# A nanobody against dual specificity tyrosine-phosphorylation-regulated kinase 2

The target is dual specificity tyrosine-phosphorylation-regulated kinase 2 from Orchesella cincta, and the binder is a nanobody. Each chain is numbered sequentially from its first residue.

Target sequence: MAEYDREEQAELIQALHFRAPEVILGAKYGRQVDMWSVGAILAELYTGEKFLPGRDETDQLALVMELFGVPPQALLDVCSRAKNFFKDGKPYVADFRSYAEYRGKPGSRNLSLVLKNCKDVHFQDFILGCFTWDPKARLTPSQALVHPFLTNKLPNPDDTEESAFTPAAEDSQPDSPASRRTYEESRATNKRKRSELED

Starting nanobody, the first current lead: QVQLVESGGGLVQAGGSLRLSCAASGSDFSILTMGWYRQAPGKQRDFLAVIRISGIPNYADSVKGRFTISRDNAKNTAYLQMNSLKVEDTAVYYCAAFDFNEPRYGYWGQGTQVTVSS

Folding the sequences together gives this model.
Amino acid sequence: MAEYDREEQAELIQALHFRAPEVILGAKYGRQVDMWSVGAILAELYTGEKFLPGRDETDQLALVMELFGVPPQALLDVCSRAKNFFKDGKPYVADFRSYAEYRGKPGSRNLSLVLKNCKDVHFQDFILGCFTWDPKARLTPSQALVHPFLTNKLPNPDDTEESAFTPAAEDSQPDSPASRRTYEESRATNKRKRSELED
Amino acid sequence: QVQLVESGGGLVQAGGSLRLSCAASGSDFSILTMGWYRQAPGKQRDFLAVIRISGIPNYADSVKGRFTISRDNAKNTAYLQMNSLKVEDTAVYYCAAFDFNEPRYGYWGQGTQVTVSS
């Protein structure tokens, strides 16, 4: 087992590709890190492709920045490791230089195109809520449960108690959440679920 | 091209209230995430509140319970109701708008001054 820094106890439970940027940057973090992971898993399930497949934490940040620009200064100001990656709010060239051949500039990738020009406004809003740099502005787990992306998929009180186990195979319903990364079924189900989402 | 115009700033005594408005034009307001930020002299621009197209709001801890963000899609306007104002709330207040294609490089207003006197 690799043992860099030992302050990362909670970080062992969040795989790199789904790791919230405040975890990488060394900010105090809470449950909102799970919402970042939810977003990354939903994007992967929707497209059938890995969303943010970083090679290490520096590359992970570069991928995040390609889609979402540089982190706001207010976040960087509370991150103990921000100085390892940023100077005056800009990526510190020494740390990102080795990835410049593979990764575009901050904000250079179009999120809508990466997500196959999805037109579901509620999915768009949910995804933006998950991929918010500042965890204080990010959608919380409690808010996700009442977000129209999910509530429009859930039965109304007047609707029948349609099986909760019925996955997003229903007409507009998306897929199971990320907390199921025990998923094993992991790669095997991605394409199938992607097809169901596209219906 | 979205244009944002803030209004409602001014001078208020500590403990007082103000409501800021942000009128948007040039795009479909109903698909924009709207936010409010502020910048005190010599400081960085700080996040205050955001309201999503779903109507779900988030707040910075420093203003939670005192400030309320809302939106009126029929008027293409976002609001920031600020209650129990403190001298420390003195700043230029900025409205911001973000869409799905430009989540980081959204649109910003020119700002409106809020001054809280004791």

Every structure and every binding effect described here is computed; none has been measured.

## CDR2 and CDR3 side by side

Problem: What is the expected binding outcome of valine in place of Ile56 (CDR2) together with threonine in place of Pro103 (CDR3), relative to the current lead?

Solution: Binding is predicted to be severely impaired, so the lead stays as it is. In the lead, the binder's Ile56 rests against the target's Leu139, Gln143 and His147, while Pro103 only grazes Leu67, Phe68 and Leu128. The candidate yields no reliable pose, so its new contacts are unknown. Valine is slightly smaller than isoleucine and threonine is more polar than proline, which may loosen both spots, but neither mutation can be blamed alone.

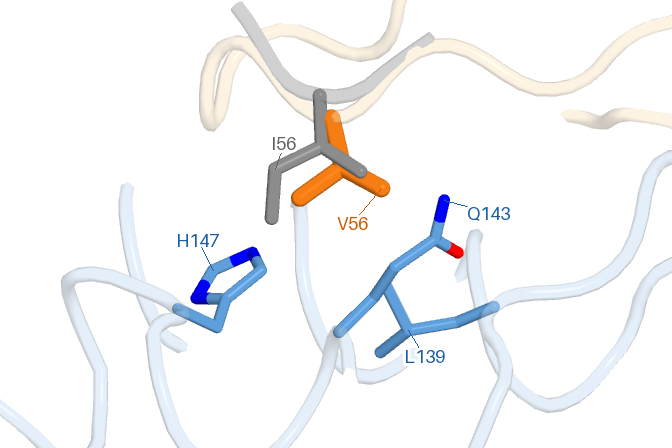
Valine in place of Ile56, laid onto the earlier design's pose, with the old side chain gray, the new one orange and the target's Leu139, Gln143 and His147 blue. In every panel, a dashed line is a polar contact in that particular model; the text counts only contacts that most of the models share.

Problem: In terms of binding, is the candidate with asparagine in place of Arg52 (CDR2) and threonine in place of Asn101 (CDR3) an improvement or a regression?

Solution: A regression, and a large one by prediction; the lead is unchanged. The binder's Arg52 lies against the target's Asp125 and Gly129, and its side chain hydrogen-bonds to the backbone of Ala137. Asn101 hydrogen-bonds to Ser112. No trustworthy pose emerges for the candidate. Asparagine is shorter than arginine and uncharged, so it probably serves poorly beside an acidic residue, though the part played by threonine remains open.

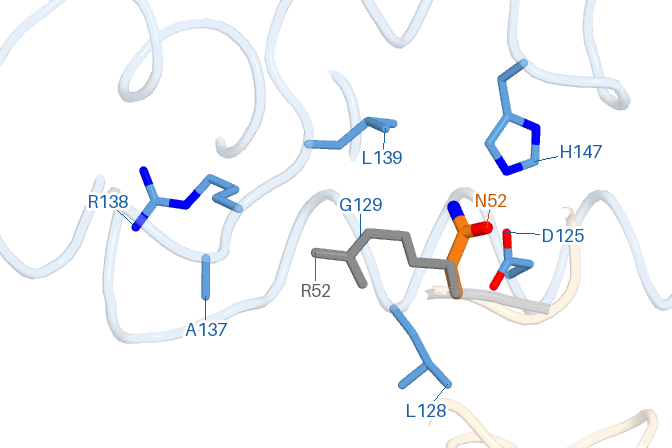
Asparagine in place of Arg52, laid onto the earlier design's pose, near the target's Asp125, Ala137 and neighboring residues.

## The middle of CDR3

Problem: Should leucine in place of Phe100 go into the next round?

Solution: Optional; predicted binding is about the same, and the lead keeps Phe100. That phenylalanine fills a patch made by the target's Leu111, Ser112, Leu115, Gln124, Ile127 and Leu128. Leucine shifts the pose and touches Val121, Gln124, Asp125 and Leu128 instead. Elsewhere, the binder's Arg52 gains a salt bridge with Asp125 but loses its bond to the backbone of Ala137, and the hydrogen bonds from Ile53's backbone to Asp125 and from Asn101 to Ser112 also go. Leucine is still a sizeable greasy side chain, which may be why the change is tolerated.

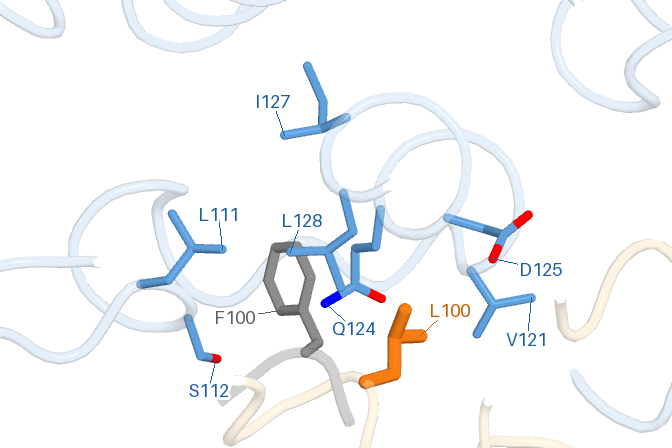
Leucine in place of Phe100, with target residues including Leu111, Gln124, Asp125 and Leu128.

Problem: What is expected of aspartate in place of Asn101 together with tyrosine in place of Arg104, both in CDR3?

Solution: Binding is predicted to improve, and the candidate becomes the current lead, carrying both mutations forward. Asp101 keeps the hydrogen bond to the target's Ser112 and now also lies against it. At 104, arginine touched only Phe68, whereas tyrosine covers Phe68 and Gly107 in a slightly different pose. An aromatic ring is a natural partner for Phe68, so Tyr104 may contribute, but the two mutations were not tested apart.

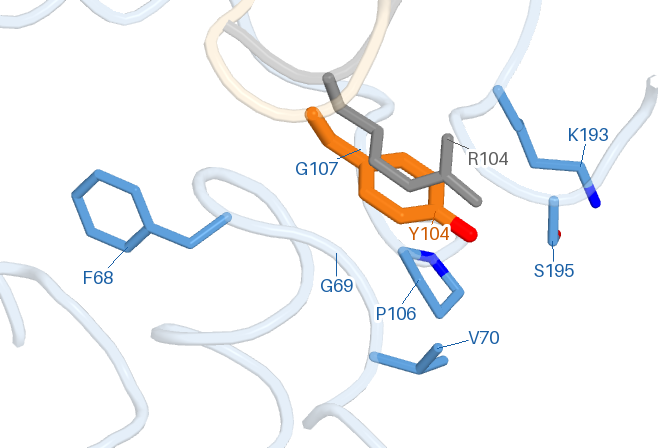
Tyrosine in place of Arg104, with the old binder laid onto the new pose, near the target's Phe68, Gly69 and Gly107.

## Position 52, position 100 and the CDR3 tip

Problem: Is the candidate with glutamine in place of Arg52 and threonine in place of Phe100 an improvement or a regression on the current lead?

Solution: A regression, predicted to be large, so the lead holds. In it, Arg52 sits against the target's Asp125 and bonds to the backbone of Ala137, while Phe100 still fills the patch around Leu111, Leu115 and Leu128. The candidate has no dependable pose. Threonine is small and polar where phenylalanine is large and greasy, and glutamine lacks arginine's charge; either loss could matter.

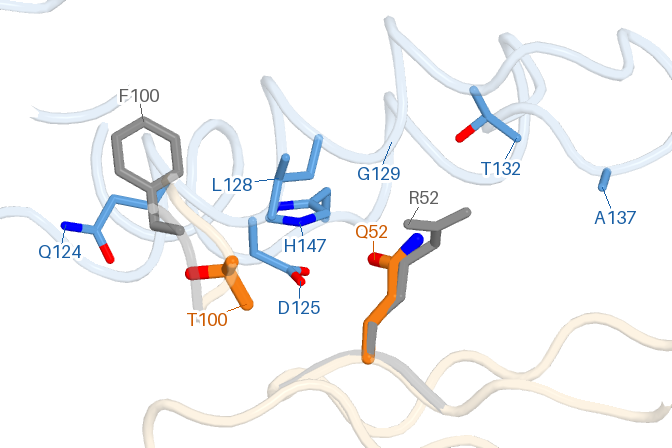
Threonine in place of Phe100 and glutamine in place of Arg52, laid onto the earlier design's pose, with target residues including Gln124, Asp125, Leu128 and Ala137.

Problem: Should glutamine in place of Tyr105 and tyrosine in place of Gly106, at the tip of CDR3, go forward?

Solution: No; the pair is predicted to undermine binding badly, and the lead stands. The binder's Tyr105 rests on the target's Arg192, and Gly106 has no lasting contact. The modelled pose of the candidate is too uncertain to read. Glutamine gives up an aromatic ring, but that single contact hardly explains so large a drop.

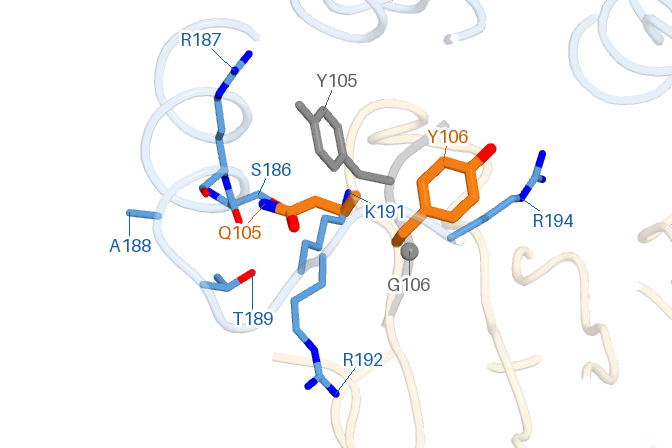
Glutamine in place of Tyr105 and tyrosine in place of Gly106, laid onto the earlier design's pose, near the target's Arg192 and surrounding residues.

Problem: What is the expected outcome of methionine in place of Arg52 together with proline in place of Phe100?

Solution: Strongly impaired binding, by prediction, with no change of lead. The contacts at stake are again Arg52 with the target's Asp125 and the backbone of Ala137, and Phe100 with its patch from Leu111 to Leu128. Nothing firm can be said about where the new side chains lie. Methionine is greasy and of fair length but carries no charge to set against Asp125, a plausible weakness that the change at 100 keeps from being isolated.

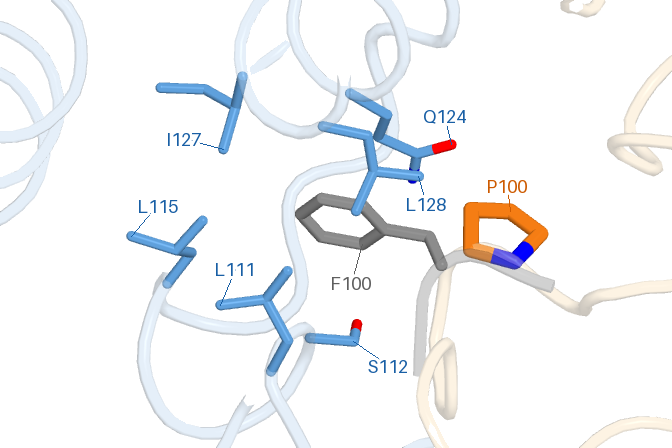
Proline in place of Phe100, laid onto the earlier design's pose, with the target's Leu111, Ser112, Leu115, Gln124, Ile127 and Leu128.

## The outer turn of CDR2 and the far side of CDR3

Problem: In terms of binding, is threonine in place of Ser54 (CDR2) with valine in place of Glu102 (CDR3) a step up or a step down?

Solution: A step up, according to the predictions, and both mutations join the current lead. The local contacts do not show why. Ser54 hydrogen-bonds to the target's Asp125 and touches His147 and Pro148; Thr54 keeps only Pro148. Glu102 has no steady partner, and Val102 merely brushes Lys193. As the pose shifts, the binder's Phe47 reaches Lys136, and Arg52 exchanges its bond to the backbone of Ala137 for a salt bridge with Asp125, while Ile53's backbone bond to Asp125 disappears. The salt bridge may help, but it also appeared with leucine at 100, which was no better than its reference.

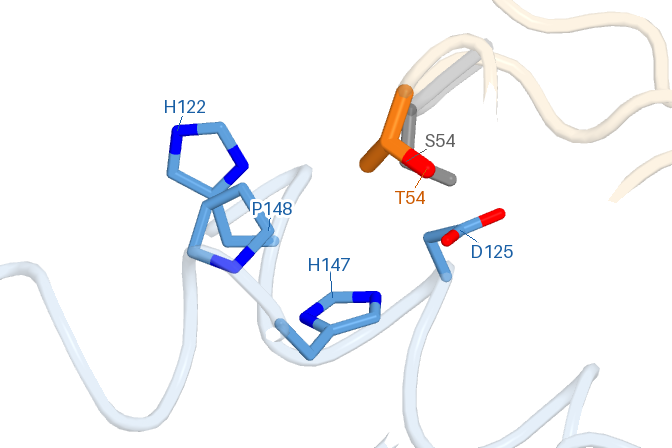
Threonine in place of Ser54, with the target's His122, Asp125, His147 and Pro148.

Problem: Should arginine in place of both Phe100 and Tyr107 in CDR3 go into the next round?

Solution: No; predicted binding falls sharply, and the lead remains. Phe100 fills its mostly greasy patch on the target, while Tyr107 has no steady contact. The candidate's placement cannot be trusted. A charged side chain is probably a poor substitute for phenylalanine among Leu111, Leu115, Ile127 and Leu128, though the second arginine may also do harm.

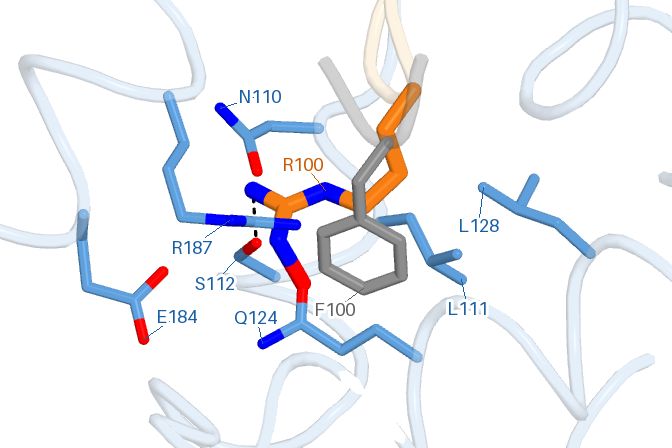
Arginine in place of Phe100, with target residues including Leu111, Ser112, Gln124 and Leu128.

Problem: What is expected of lysine in place of both Pro57 (CDR2) and Pro103 (CDR3)?

Solution: Impaired binding, by a plain margin in the predictions; the lead is kept. Lys57 retains the hydrogen bond that Pro57's backbone makes to the target's Gln143. Pro103, however, lies on Phe68 and Leu111 in the lead, and Lys103 just skims Gly107 in a shifted pose. Charged lysine seems ill suited to that greasy spot, which points toward 103 without proving it.

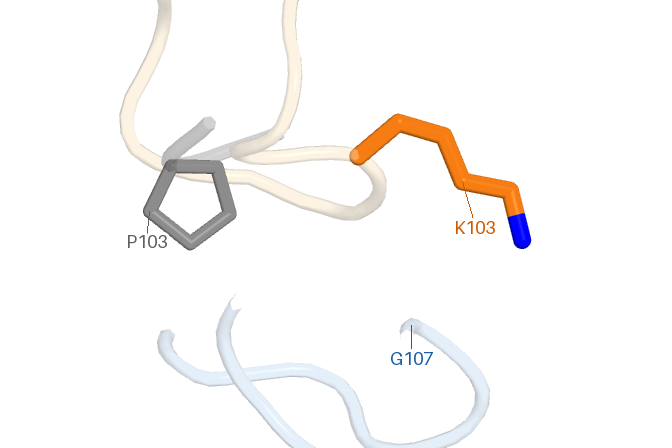
Lysine in place of Pro103, with the old binder laid onto the new pose, near the target's Gly107.

## Arg52 and Phe100 as a pair

Problem: Is the candidate with tyrosine in place of both Arg52 and Phe100 an improvement or a regression?

Solution: A regression, again predicted to be large, and the lead does not change. Arg52 now holds a salt bridge with the target's Asp125, and Phe100 keeps its patch. No pose is reliable for the candidate. Tyrosine at 52 cannot replace the salt bridge, a likely cost; whether tyrosine would be accepted at 100 alone is not shown.

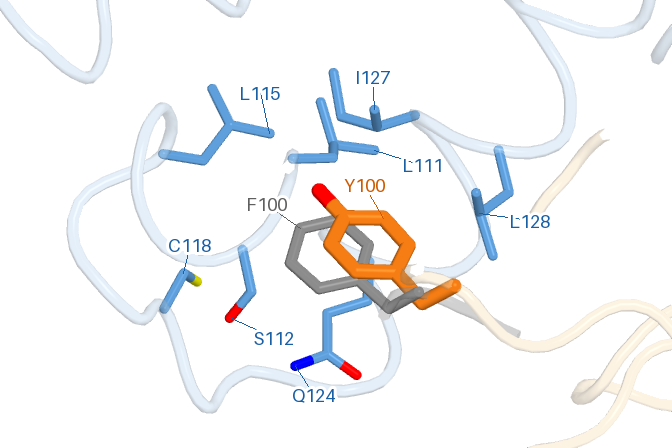
Tyrosine in place of Phe100, laid onto the earlier design's pose, with target residues including Leu111, Leu115, Gln124 and Leu128.

Problem: Should methionine in place of Arg52 and valine in place of Phe100 be taken forward?

Solution: No; the prediction is a steep loss of binding, and the lead stays put. The same salt bridge to Asp125 and the same greasy patch are at stake, and the candidate's own contacts cannot be resolved. Valine is greasy but much smaller than phenylalanine, so it may leave the patch underfilled, while methionine again removes the charge.

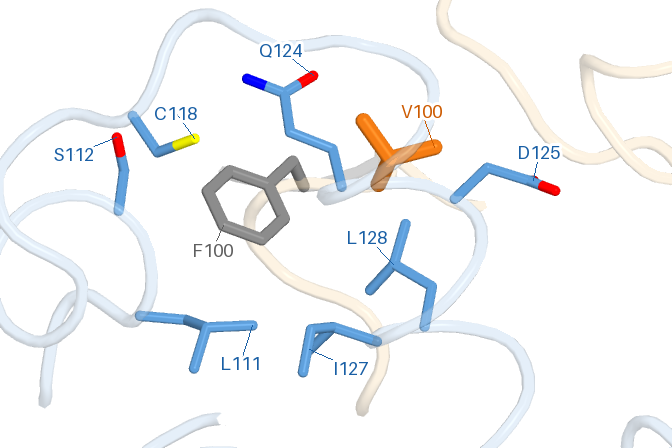
Valine in place of Phe100, laid onto the earlier design's pose, with target residues including Leu111, Ser112, Gln124 and Leu128.

## Pro103 and Tyr104

Problem: What is the expected outcome of glycine in place of Pro103 and asparagine in place of Tyr104?

Solution: Binding is predicted to be far weaker, and the lead is retained. Pro103 lies on the target's Phe68 and Leu111, and Tyr104 on Phe68, Gly69 and Gly107. Gly103 makes only fleeting contacts, while Asn104 bonds to the backbone of Phe68. The shifted pose adds a bond from the binder's Thr33 to Asp125 and new contacts from Asp101 to Asn110 and Leu111, but Val50 leaves Ala137 and Ile56 leaves Leu139 and His147. The lost greasy cover probably outweighs the added polar contacts.

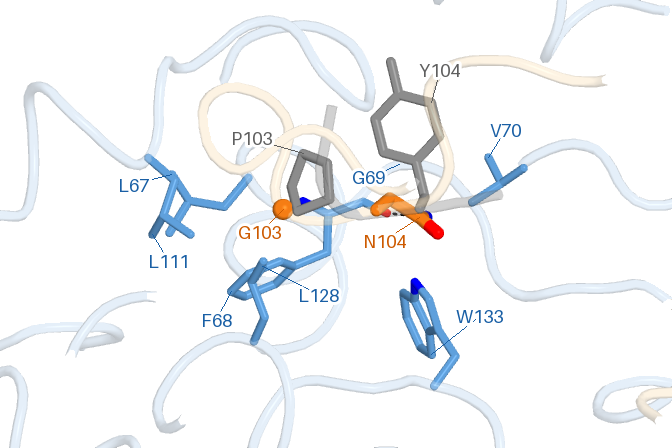
Asparagine in place of Tyr104 and glycine in place of Pro103, with target residues including Phe68, Gly69 and Leu111.

Problem: In terms of binding, does phenylalanine in place of both Pro103 and Tyr104 improve on the current lead or fall short of it?

Solution: It falls far short in the predictions, so the lead survives. Both new rings still rest on the target's Phe68, but 103 loses Leu111 and 104 loses Gly69 and Gly107. Aromatic bulk alone does not seem to be enough here. These modest losses do not fully explain the size of the drop.

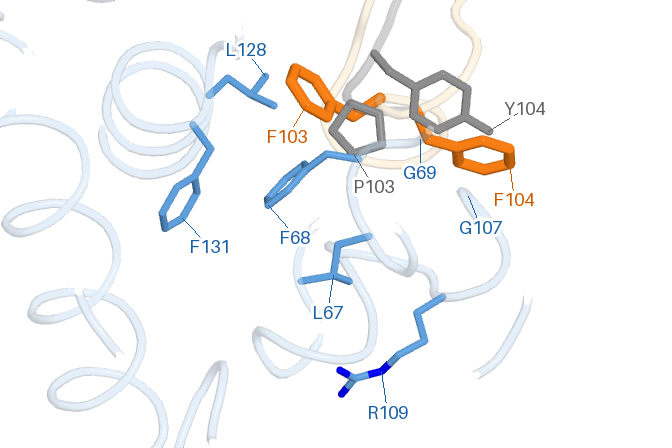
Phenylalanine in place of Tyr104 and Pro103, with target residues including Phe68, Gly69 and Gly107.

## The base of CDR3 and the CDR2 contact with Asp125

Problem: Should arginine in place of Phe98, near the start of CDR3, go into the next round?

Solution: Yes; it is predicted to strengthen binding, and it enters the current lead. Phe98 touches only the target's Leu128. Arg98 keeps that contact and adds side-chain hydrogen bonds to the backbone of Leu128 and Phe131 and to Thr132. A long, polar side chain probably suits this spot because it can satisfy several polar partners at once. As the only mutation in the candidate, it earns the credit.

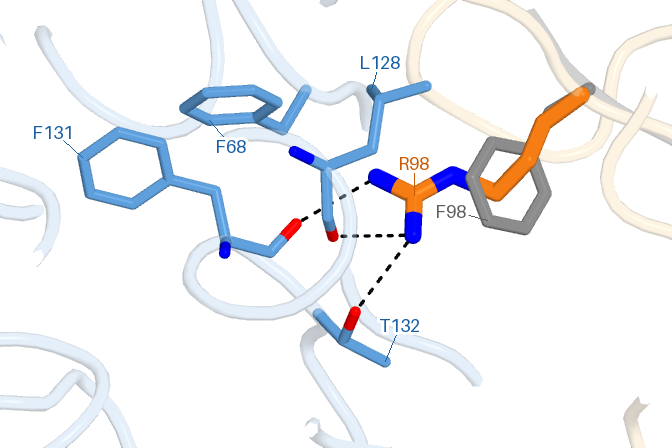
Arginine in place of Phe98, with the target's Phe68, Leu128, Phe131 and Thr132.

Problem: What is expected of threonine in place of Ile53 in CDR2?

Solution: Binding comparable to the reference, by prediction, so the lead keeps Ile53. Isoleucine lies against the target's Asp125; threonine instead hydrogen-bonds to it through both backbone and side chain. The polar gain may roughly offset the lost packing.

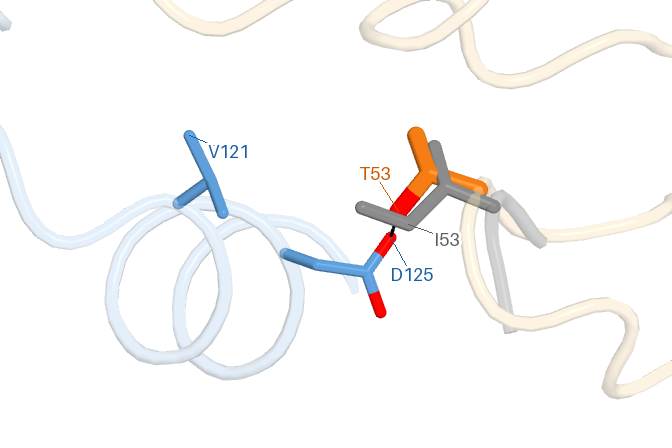
Threonine in place of Ile53, with the target's Val121 and Asp125.

## The final design

The best design overall is the lead that took in Arg98. It also carries Thr54, Asp101, Val102 and Tyr104, and it is predicted to bind far better than the starting nanobody.

Final nanobody: QVQLVESGGGLVQAGGSLRLSCAASGSDFSILTMGWYRQAPGKQRDFLAVIRITGIPNYADSVKGRFTISRDNAKNTAYLQMNSLKVEDTAVYYCAARDFDVPYYGYWGQGTQVTVSS

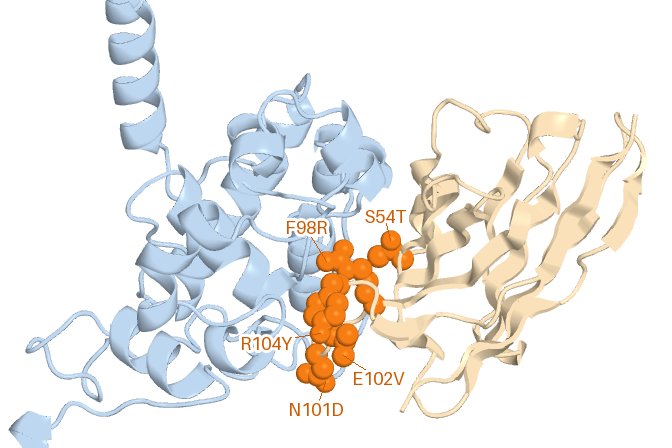
The whole final complex, with the target pale blue, the binder pale orange and the side chains that differ from the start shown as orange spheres.

## What this target wants from a binder

The predictions favor a large greasy side chain at binder position 100, set against the target's Leu111, Leu115 and Leu128. Phenylalanine and leucine score alike there. Threonine, proline, arginine, tyrosine and valine all appear in losing candidates, but always beside another mutation.

At position 52 they favor arginine, whose charge answers Asp125. Asparagine, glutamine, methionine and tyrosine all coincide with large losses, again never alone.

The clearest single lesson is arginine at 98, reaching Leu128, Phe131 and Thr132. Next to it, proline at 103 and tyrosine at 104 cover Phe68 together. Every replacement tried at 103, whether small, charged or aromatic, belongs to a losing candidate, so both are best left alone. Aspartate at 101 keeps a hydrogen bond to Ser112, though its benefit was seen only together with Tyr104.

In CDR2, position 53 accepts either isoleucine or threonine beside Asp125. Isoleucine at 56 is the safer choice, since valine was tried only in a losing pair. Threonine at 54 and valine at 102 helped as a pair, for reasons the contacts leave unclear.

What to avoid, then, is removing the charge at 52, putting charge into the greasy patches under 100 and 103, and changing the tip at 105 and 106 without testing each position separately.